Q: What is the target?

A: It is a DUF1801 domain-containing protein from Bacteroidota. Its binding site combines a largely hydrophobic stretch of helix with neighbouring loops.

Q: Here is the target sequence: MRPAPITVLEYLDRLPEERQQPMAWIRQLIRKHWPRIKEDMANGFPTYHMGGQALFAVSNQKNHITFYVLPPGLLSVFNQDLRTRNRGKSCVRFRKLHDEDLELIDRMVLYVGTIFALEPQGARKVERV

And here is the starting minibinder: DELKKLIRLIEKVSKIVGSDGNSPASKILKKFKSDIESGKKITEETVRSYLRELAKNGVPVEAVRKLLDHASNVFDLRKAQ

Predicted starting complex, target first:
Amino acid sequence: MRPAPITVLEYLDRLPEERQQPMAWIRQLIRKHWPRIKEDMANGFPTYHMGGQALFAVSNQKNHITFYVLPPGLLSVFNQDLRTRNRGKSCVRFRKLHDEDLELIDRMVLYVGTIFALEPQGARKVERV
Amino acid sequence: DELKKLIRLIEKVSKIVGSDGNSPASKILKKFKSDIESGKKITEETVRSYLRELAKNGVPVEAVRKLLDHASNVFDLRKAQ
């Protein structure tokens, strides 16, 4: 039994060949918008954090790639775009990534990241009540 | 130079949000520009507060992001990390 991947790059290297490029495209979109975003394997798949909050994650699953918008309620901003898609409350599933799918993910990454970049996190700890 | 670029971006966004200058977003942009031009101390939180108010008042997120990027790169008030 192989040990679990420690880094995102190890995770990507172990993907089936047909999944390596699509998963790399999503990673590139995230890092293009947010070059300093923290990237780790906190949930067992690539996870992206801003100010200590997990914002995005991307998972390879048997039949699809799952893209997560982790903060509660923020994916609902895109409900109209997601009307016909395979989705959960905080994720969208893709069997293949066409250009329009990448454009949708691009808009999600920009929107969610911008909202969190504007939060007053660097000045003080904000208590969650 | 980077300060001039930020002022020019504020003016460009002002044109996008309304030519009459009376919308809430236009008033926020005028105050932000005025603070910058006056030499007032501008903290990181003050910049973020202006940008949050712009987003709340209908400024497209693309424009808000550009303002954030310029402010993060240039001000002795903030060093982006």
């Amino acid at each position: 039994m192989r040990p679990a991947p420690i880094t995102v790059l190890e995770y990507l290297d172990r993907l089936p060949e047909e999944r390596q490029q699509p998963m790399a495209w999503i990673r590139q979109l995230i890092r293009k918008h947010w070059p300093r975003i923290k990237e780790d394997m906190a949930n067992g798949f690539p996870t992206y954090h801003m100010g200590g909050q997990a914002l995005f994650a991307v998972s390879n699953q048997k039949n699809h790639i799952t893209f997560y918008v982790l903060p509660p309620g923020l994916l609902s901003v895109f409900n109209q775009d997601l009307r016909t898609r395979n989705r959960g409350k905080s994720c969208v599933r893709f069997r293949k990534l066409h250009d329009e799918d990448l454009e949708l993910i691009d808009r999600m990454v920009l929107y969610v990241g911008t909202i969190f970049a504007l939060e007053p996190q660097g000045a003080r700890k904000v208590e969650r009540v | 130079d980077e300060l001039k670029k930020l002022i020019r971006l504020i003016e460009k966004v002002s044109k996008i949000v309304g030519s009459d200058g009376n919308s809430p977003a236009s008033k926020i942009l005028k105050k932000f520009k005025s603070d910058i031009e006056s030499g007032k101390k501008i903290t990181e939180e003050t910049v973020r507060s202006y940008l949050r108010e712009l987003a709340k008042n209908g400024v497209p997120v693309e424009a808000v992001r550009k303002l954030l990027d310029h402010a993060s790169n240039v001000f002795d008030l903030r060093k982006a990390q």

How do they meet?

A: Every structure and binding effect here is a model prediction, not an experimental finding. Binder helix 3 lies against target Ala117, Leu118 and Pro120, while helix 4 reaches target His33, Trp34, Leu110, Tyr111 and Thr114. Each round edits the best design so far, called the parent, and is compared with it.

Q: What does p.Val64Gln/p.Arg65Lys do in round 1?

A: Predicted affinity decreases. In the parent's helix 4, Val64 grazes target Thr114 and Leu118, while Arg65 hydrogen-bonds to the target's His33 backbone and rests against Trp34 and Leu110. The variant has no reliable pose. Polar glutamine may suit this greasy surface poorly, but the two effects cannot be separated.

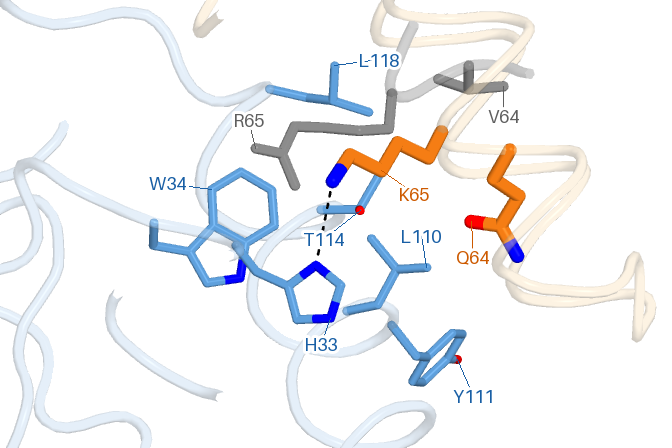
The p.Val64Gln/p.Arg65Lys edits near target His33, Trp34, Leu110 and Leu118, with old side chains gray, new ones orange and target residues blue. Each close-up shows one of several predicted models, with close polar atoms joined by dashes; only those that persist from model to model count as bonds in the text.

Q: And round 2, p.Arg52Ile/p.Ala80Gly/p.Gln81Asn?

A: It is predicted to be harmful. Arg52, in binder helix 3, hydrogen-bonds to the target's Leu118 backbone and lies against Leu118 and Pro120, whereas the two tail residues make little contact. Isoleucine's side chain cannot donate that bond, a possible cause, though the variant's placement is uncertain.

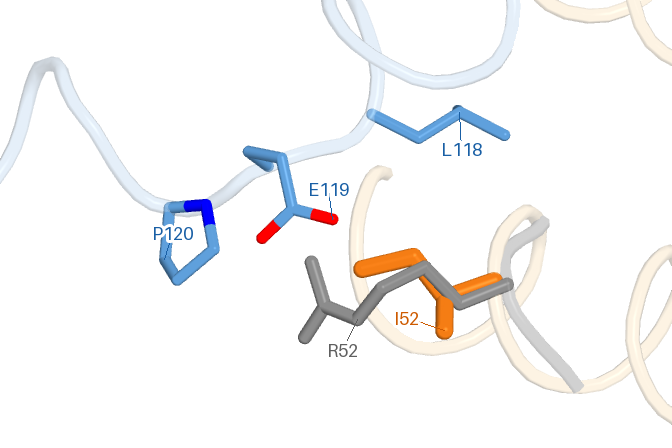
The p.Arg52Ile edit, overlaid on the parent's pose beside target Leu118, Glu119 and Pro120.

Q: Round 3 is p.Val17Ile/p.Thr43Ser/p.Val61Glu. What happens?

A: Predicted affinity decreases, and no dependable pose emerges. Of these binder residues, only Val61 has steady contacts in the parent, nestling against target Leu110, Tyr111 and Thr114. Burying a carboxylate there is plausibly costly.

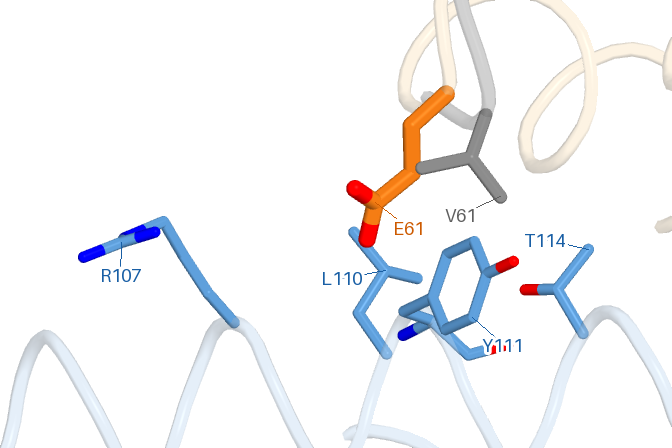
The p.Val61Glu edit, overlaid on the parent's pose beside target Arg107, Leu110, Tyr111 and Thr114.

Q: What about p.Leu51Ile/p.Glu62Met/p.Arg65Tyr in round 4?

A: The combination is predicted to be harmful. In the parent, Leu51 touches target Leu118, and both Glu62 and Arg65 touch target Leu110. These side chains all change shape at once, and without a trustworthy pose none can be singled out.

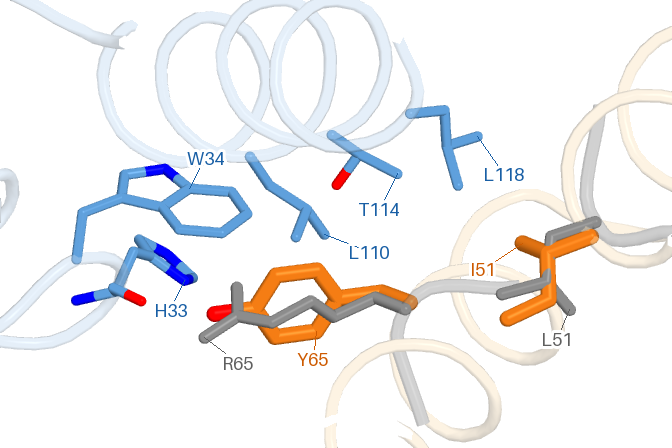
The p.Leu51Ile/p.Arg65Tyr edits, overlaid on the parent's pose near target His33, Trp34, Leu110 and Leu118.

Q: Round 5 brings p.Glu45Ile/p.Leu51Ile/p.Glu62Asp. How does it fare?

A: Predicted affinity decreases. The original residues meet target Pro120, Leu118 and Leu110, respectively, but their replacements cannot be placed reliably. Binder Ile51 also appears in round 4, so branching near the backbone may fit poorly there, although both rounds also replace Glu62.

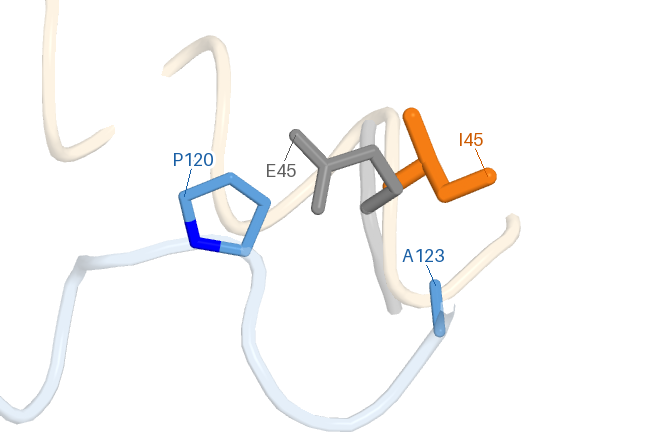
The p.Glu45Ile edit, overlaid on the parent's pose near target Pro120 and Ala123.

Q: And p.Arg48Glu/p.Arg52Met in round 6?

A: This pair is predicted to be harmful. The parent's arginines hydrogen-bond to the target backbone at Ala117 and Leu118. Neither new side chain can donate such a bond, which may explain why the variant finds no convincing pose.

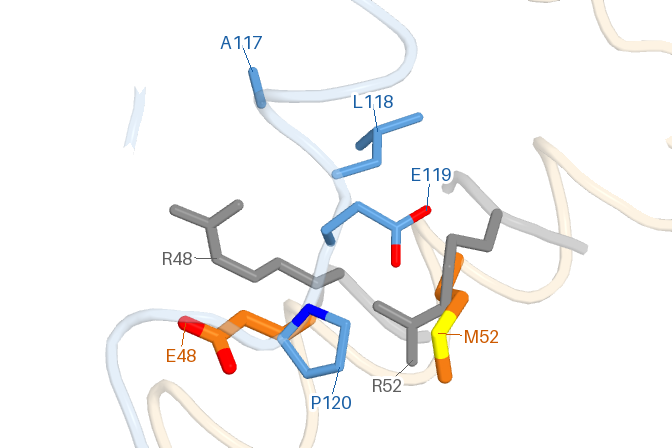
The p.Arg48Glu/p.Arg52Met edits, overlaid on the parent's pose beside target Ala117 through Pro120.

Q: What does p.Arg52Asp do alone in round 7?

A: Predicted affinity decreases, leaving the pose uncertain. Aspartate is short and cannot replace arginine as a donor to the target's Leu118 backbone. Its negative charge may also be unwelcome near target Glu119.

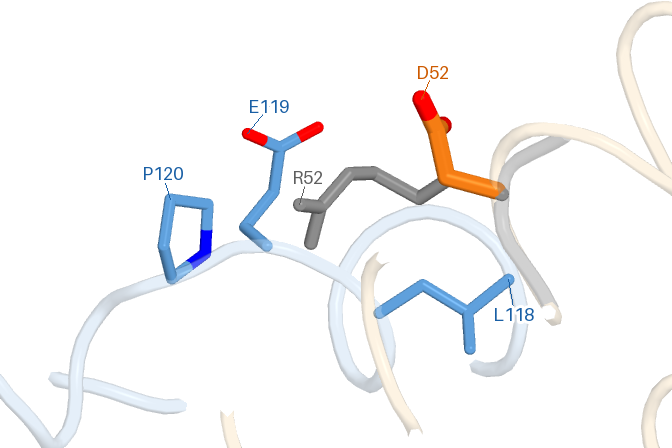
The p.Arg52Asp edit, overlaid on the parent's pose beside target Leu118, Glu119 and Pro120.

Q: How about round 8, p.Arg48Ala/p.Arg52Tyr?

A: It is predicted to be harmful, so the starting design remains the parent. No reliable pose shows what replaces the arginines' hydrogen bonds to the target backbone. Alanine's side chain cannot make one, and tyrosine probably mimics a flexible, positive side chain poorly.

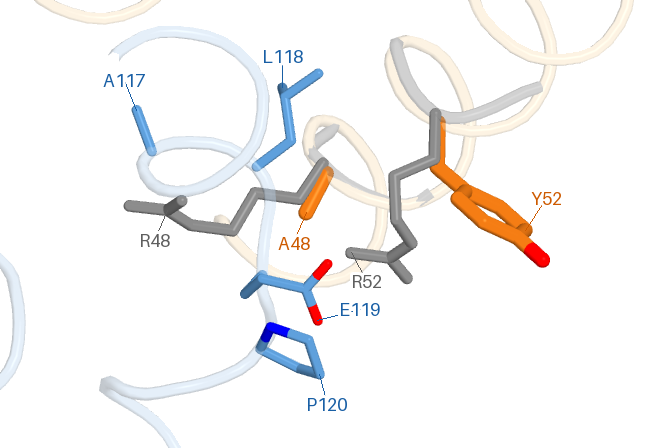
The p.Arg48Ala/p.Arg52Tyr edits, overlaid on the parent's pose beside target Ala117 through Pro120.

Q: Round 9 is p.Ala55Leu/p.Lys79Ile. What happens?

A: Predicted affinity increases greatly, and this becomes the parent. Neither old residue has a steady target contact. Now Leu55, in binder helix 3, brushes target Ile115, and Ile79, in the tail loop, lies against target Trp34. The pose shifts, and binder Gln81 gains a hydrogen bond to target Gly51, backbone to backbone. Covering more hydrophobic surface probably helps, but the credit belongs to the pair.

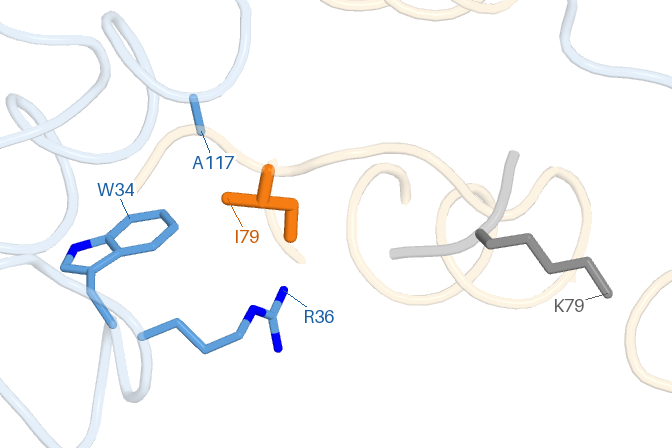
The p.Lys79Ile edit near target Trp34, Arg36 and Ala117, with the old binder overlaid on the new pose.

Q: And p.Arg65Lys in round 10?

A: It is predicted to be helpful and is carried forward. Lysine keeps arginine's bond to the target's His33 backbone and its contacts with Trp34 and Leu110, and also presses against His33. As the pose adjusts, binder Leu68 moves from target Leu118 to Trp34. The slimmer side chain may seat helix 4 better. Round 1's loss could therefore reflect binder Gln64 or the different parent.

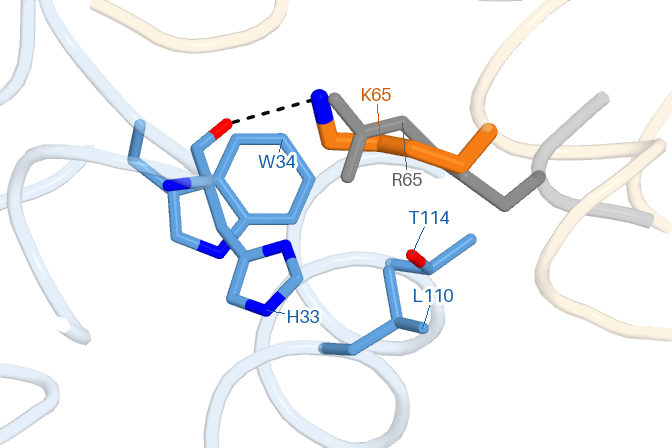
The p.Arg65Lys edit beside target His33, Trp34, Leu110 and Thr114.

Q: What comes of p.Arg52Lys/p.Ser72Asp/p.Ala80Tyr in round 11?

A: Predicted affinity increases, and all three edits enter the parent. Binder Lys52 trades arginine's contacts with target Leu118 and Pro120 for a salt bridge to Glu119. In helix 4, Asp72 pairs with target Arg36, where serine has no steady contact. In the tail, Ala80 touches target Trp34 and Met50, whereas Tyr80 spans Trp34, Arg36 and Ile37, and its backbone bonds to that of target Gly51.

The pose shifts too. Binder Gln81 gives up target Gly51 and Arg36, binder Leu55 settles onto target Ile115, and binder Ile79 moves from target Ala117 to Met50. Charge pairing and broader packing could both contribute.

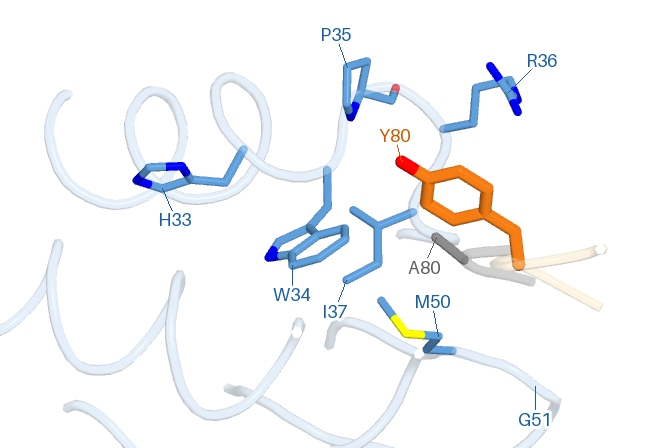
The p.Ala80Tyr edit among target Trp34, Arg36, Ile37, Met50 and Gly51.

Q: What about p.Glu45Tyr in round 12?

A: It is predicted to be harmless but brings no clear gain, so the parent stays. Glu45, in binder helix 3, only skims target Pro120, and tyrosine finds no lasting partner. The position seems peripheral in this pose.

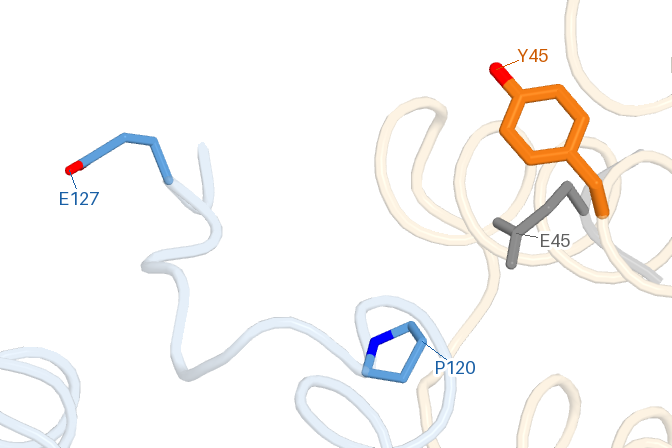
The p.Glu45Tyr edit near target Pro120 and Glu127.

Q: And round 13, p.Ile79Lys?

A: Predicted affinity decreases sharply. Isoleucine covers target Trp34 and Met50, whereas lysine lies against target Gln121. Binder Leu55 also loses target Ile115, and binder Tyr80 loses its backbone bond to target Gly51, though it picks up Met50. This single reversal suggests that a hydrophobic residue at 79 anchors the tail and steadies contacts elsewhere.

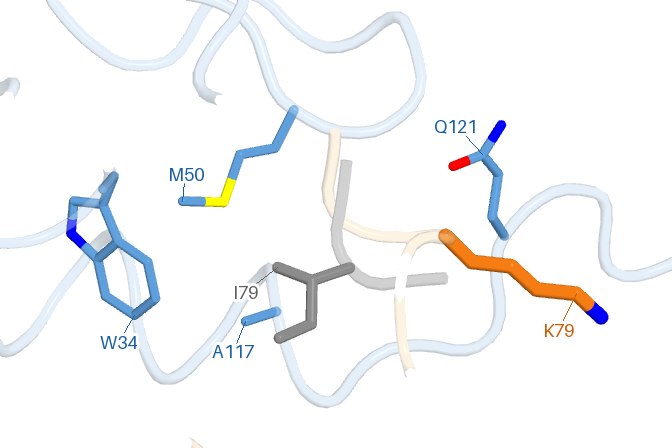
The p.Ile79Lys edit near target Trp34, Met50, Ala117 and Gln121.

Q: Round 14 is p.Lys65Met/p.Arg78Trp. How does it fare?

A: It is predicted to be very harmful, with no credible pose. Methionine cannot reproduce lysine's hydrogen bond to target His33. Replacing binder Arg78 removes a positive charge close to target Arg124, but any relief is apparently outweighed by the missing bond, tryptophan's bulk, or both.

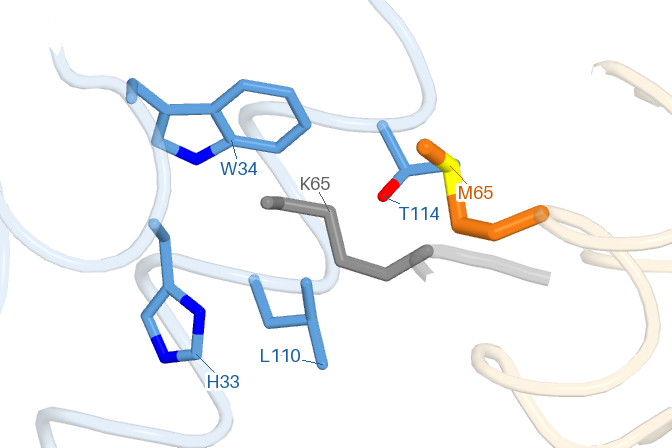
The p.Lys65Met edit beside target His33, Trp34, Leu110 and Thr114.

Q: What does p.Leu55Ala/p.Lys65Arg/p.Tyr80Ala do in round 15?

A: Predicted affinity decreases steeply. These reversions remove the leucine touching target Ile115, the lysine against target His33, and the ring of the residue spanning target Trp34, Arg36 and Ile37. Binder Ile79 remains, yet the variant cannot be placed reliably, so that anchor seems to need support.

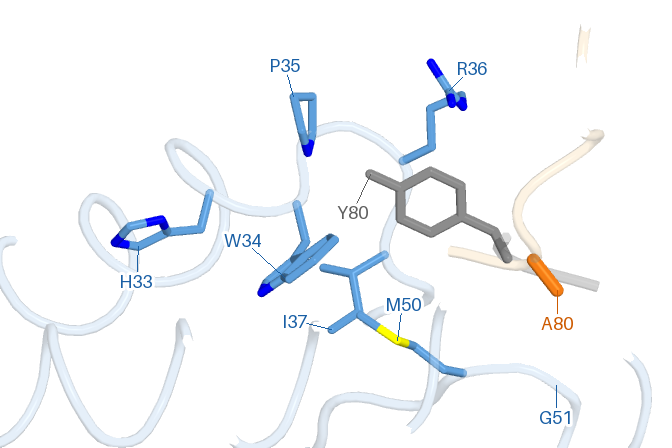
The p.Tyr80Ala edit near target Trp34, Arg36, Ile37, Met50 and Gly51.

Q: And p.Tyr80Ala by itself in round 16?

A: It is predicted to be harmful, though less so than the triple reversion. Alanine touches target Trp34 and Met50 but misses Arg36 and Ile37, and the bond to target Gly51 passes back to binder Gln81. Binder Leu55 and Ile79 lose target Ile115 and Met50, respectively. The ring thus appears to support other contacts as well as making its own.

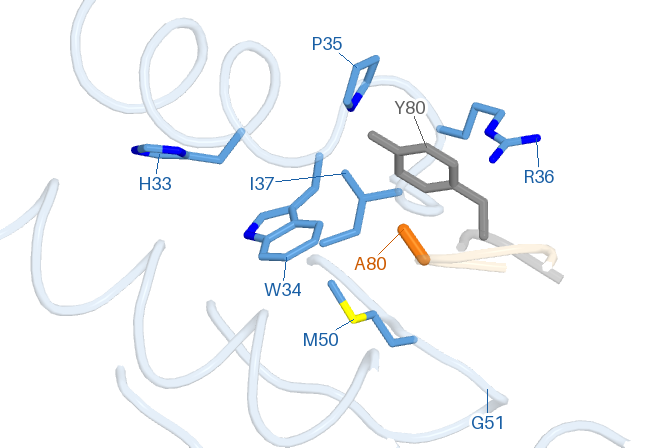
The p.Tyr80Ala edit beside target His33 through Ile37, Met50 and Gly51.

Q: What about p.Val61Leu/p.Lys65Tyr/p.Arg78Phe in round 17?

A: Predicted affinity decreases greatly. Binder Leu61 and Tyr65 keep their predecessors' partners, including the bond to target His33, while Phe78 removes the charge near target Arg124 but makes no steady contact. The pose shifts: binder Glu62, Ile79 and Tyr80 lose target Leu110, Met50 and Ile37, respectively, while binder Leu68, Ile79 and Tyr80 gain target Leu118, Ala117 and Met50. Extra bulk may unseat the binder, but these exchanges do not clearly explain so large a loss.

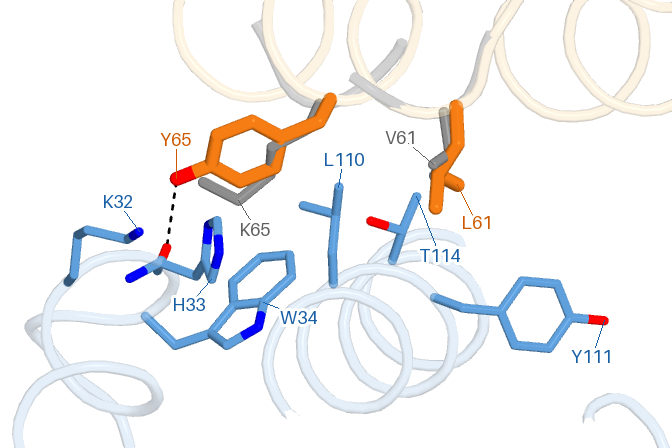
The p.Val61Leu/p.Lys65Tyr edits near target His33, Trp34, Leu110, Tyr111 and Thr114.

Q: Which design is best overall?

A: The one from round 11, which carries p.Arg52Lys/p.Ala55Leu/p.Arg65Lys/p.Ser72Asp/p.Lys79Ile/p.Ala80Tyr. Its predicted affinity is far above the starting design's, and its interface is modelled with confidence.

Its sequence is: DELKKLIRLIEKVSKIVGSDGNSPASKILKKFKSDIESGKKITEETVRSYLKELLKNGVPVEAVKKLLDHADNVFDLRIYQ

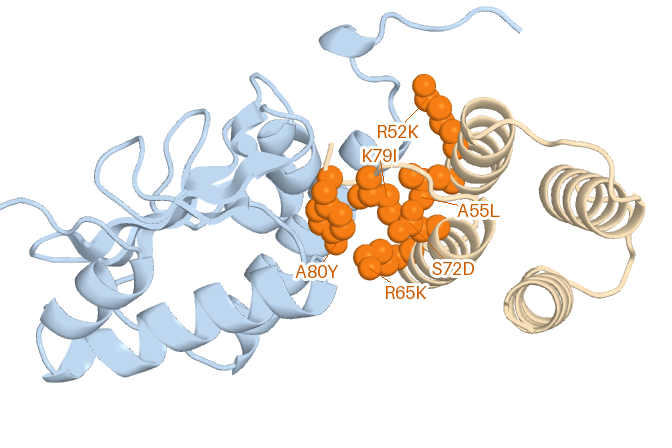
The whole final complex, with the target pale blue, the binder pale orange and side chains that differ from the start as orange spheres.

Q: What does this target want from a binder?

A: The predictions favor hydrophobic cover around target Trp34, supplied by isoleucine at binder position 79 and tyrosine at 80, along with lysine at 65 to bond to the target's His33 backbone. Single edits support each of these choices.

They also favor a long, positive side chain at binder position 52, near target Glu119. With less direct evidence, they favor binder Asp72 opposite target Arg36, binder Arg48 as a donor to the target's Ala117 backbone, and aliphatic residues at binder positions 51, 55 and 61 along the target helix from Leu110 to Leu118.

They disfavor lysine at binder position 79, alanine at 80 and aspartate at 52. Glutamate at 61 and methionine or tyrosine at 65 also look worth avoiding, though these appear only alongside other edits.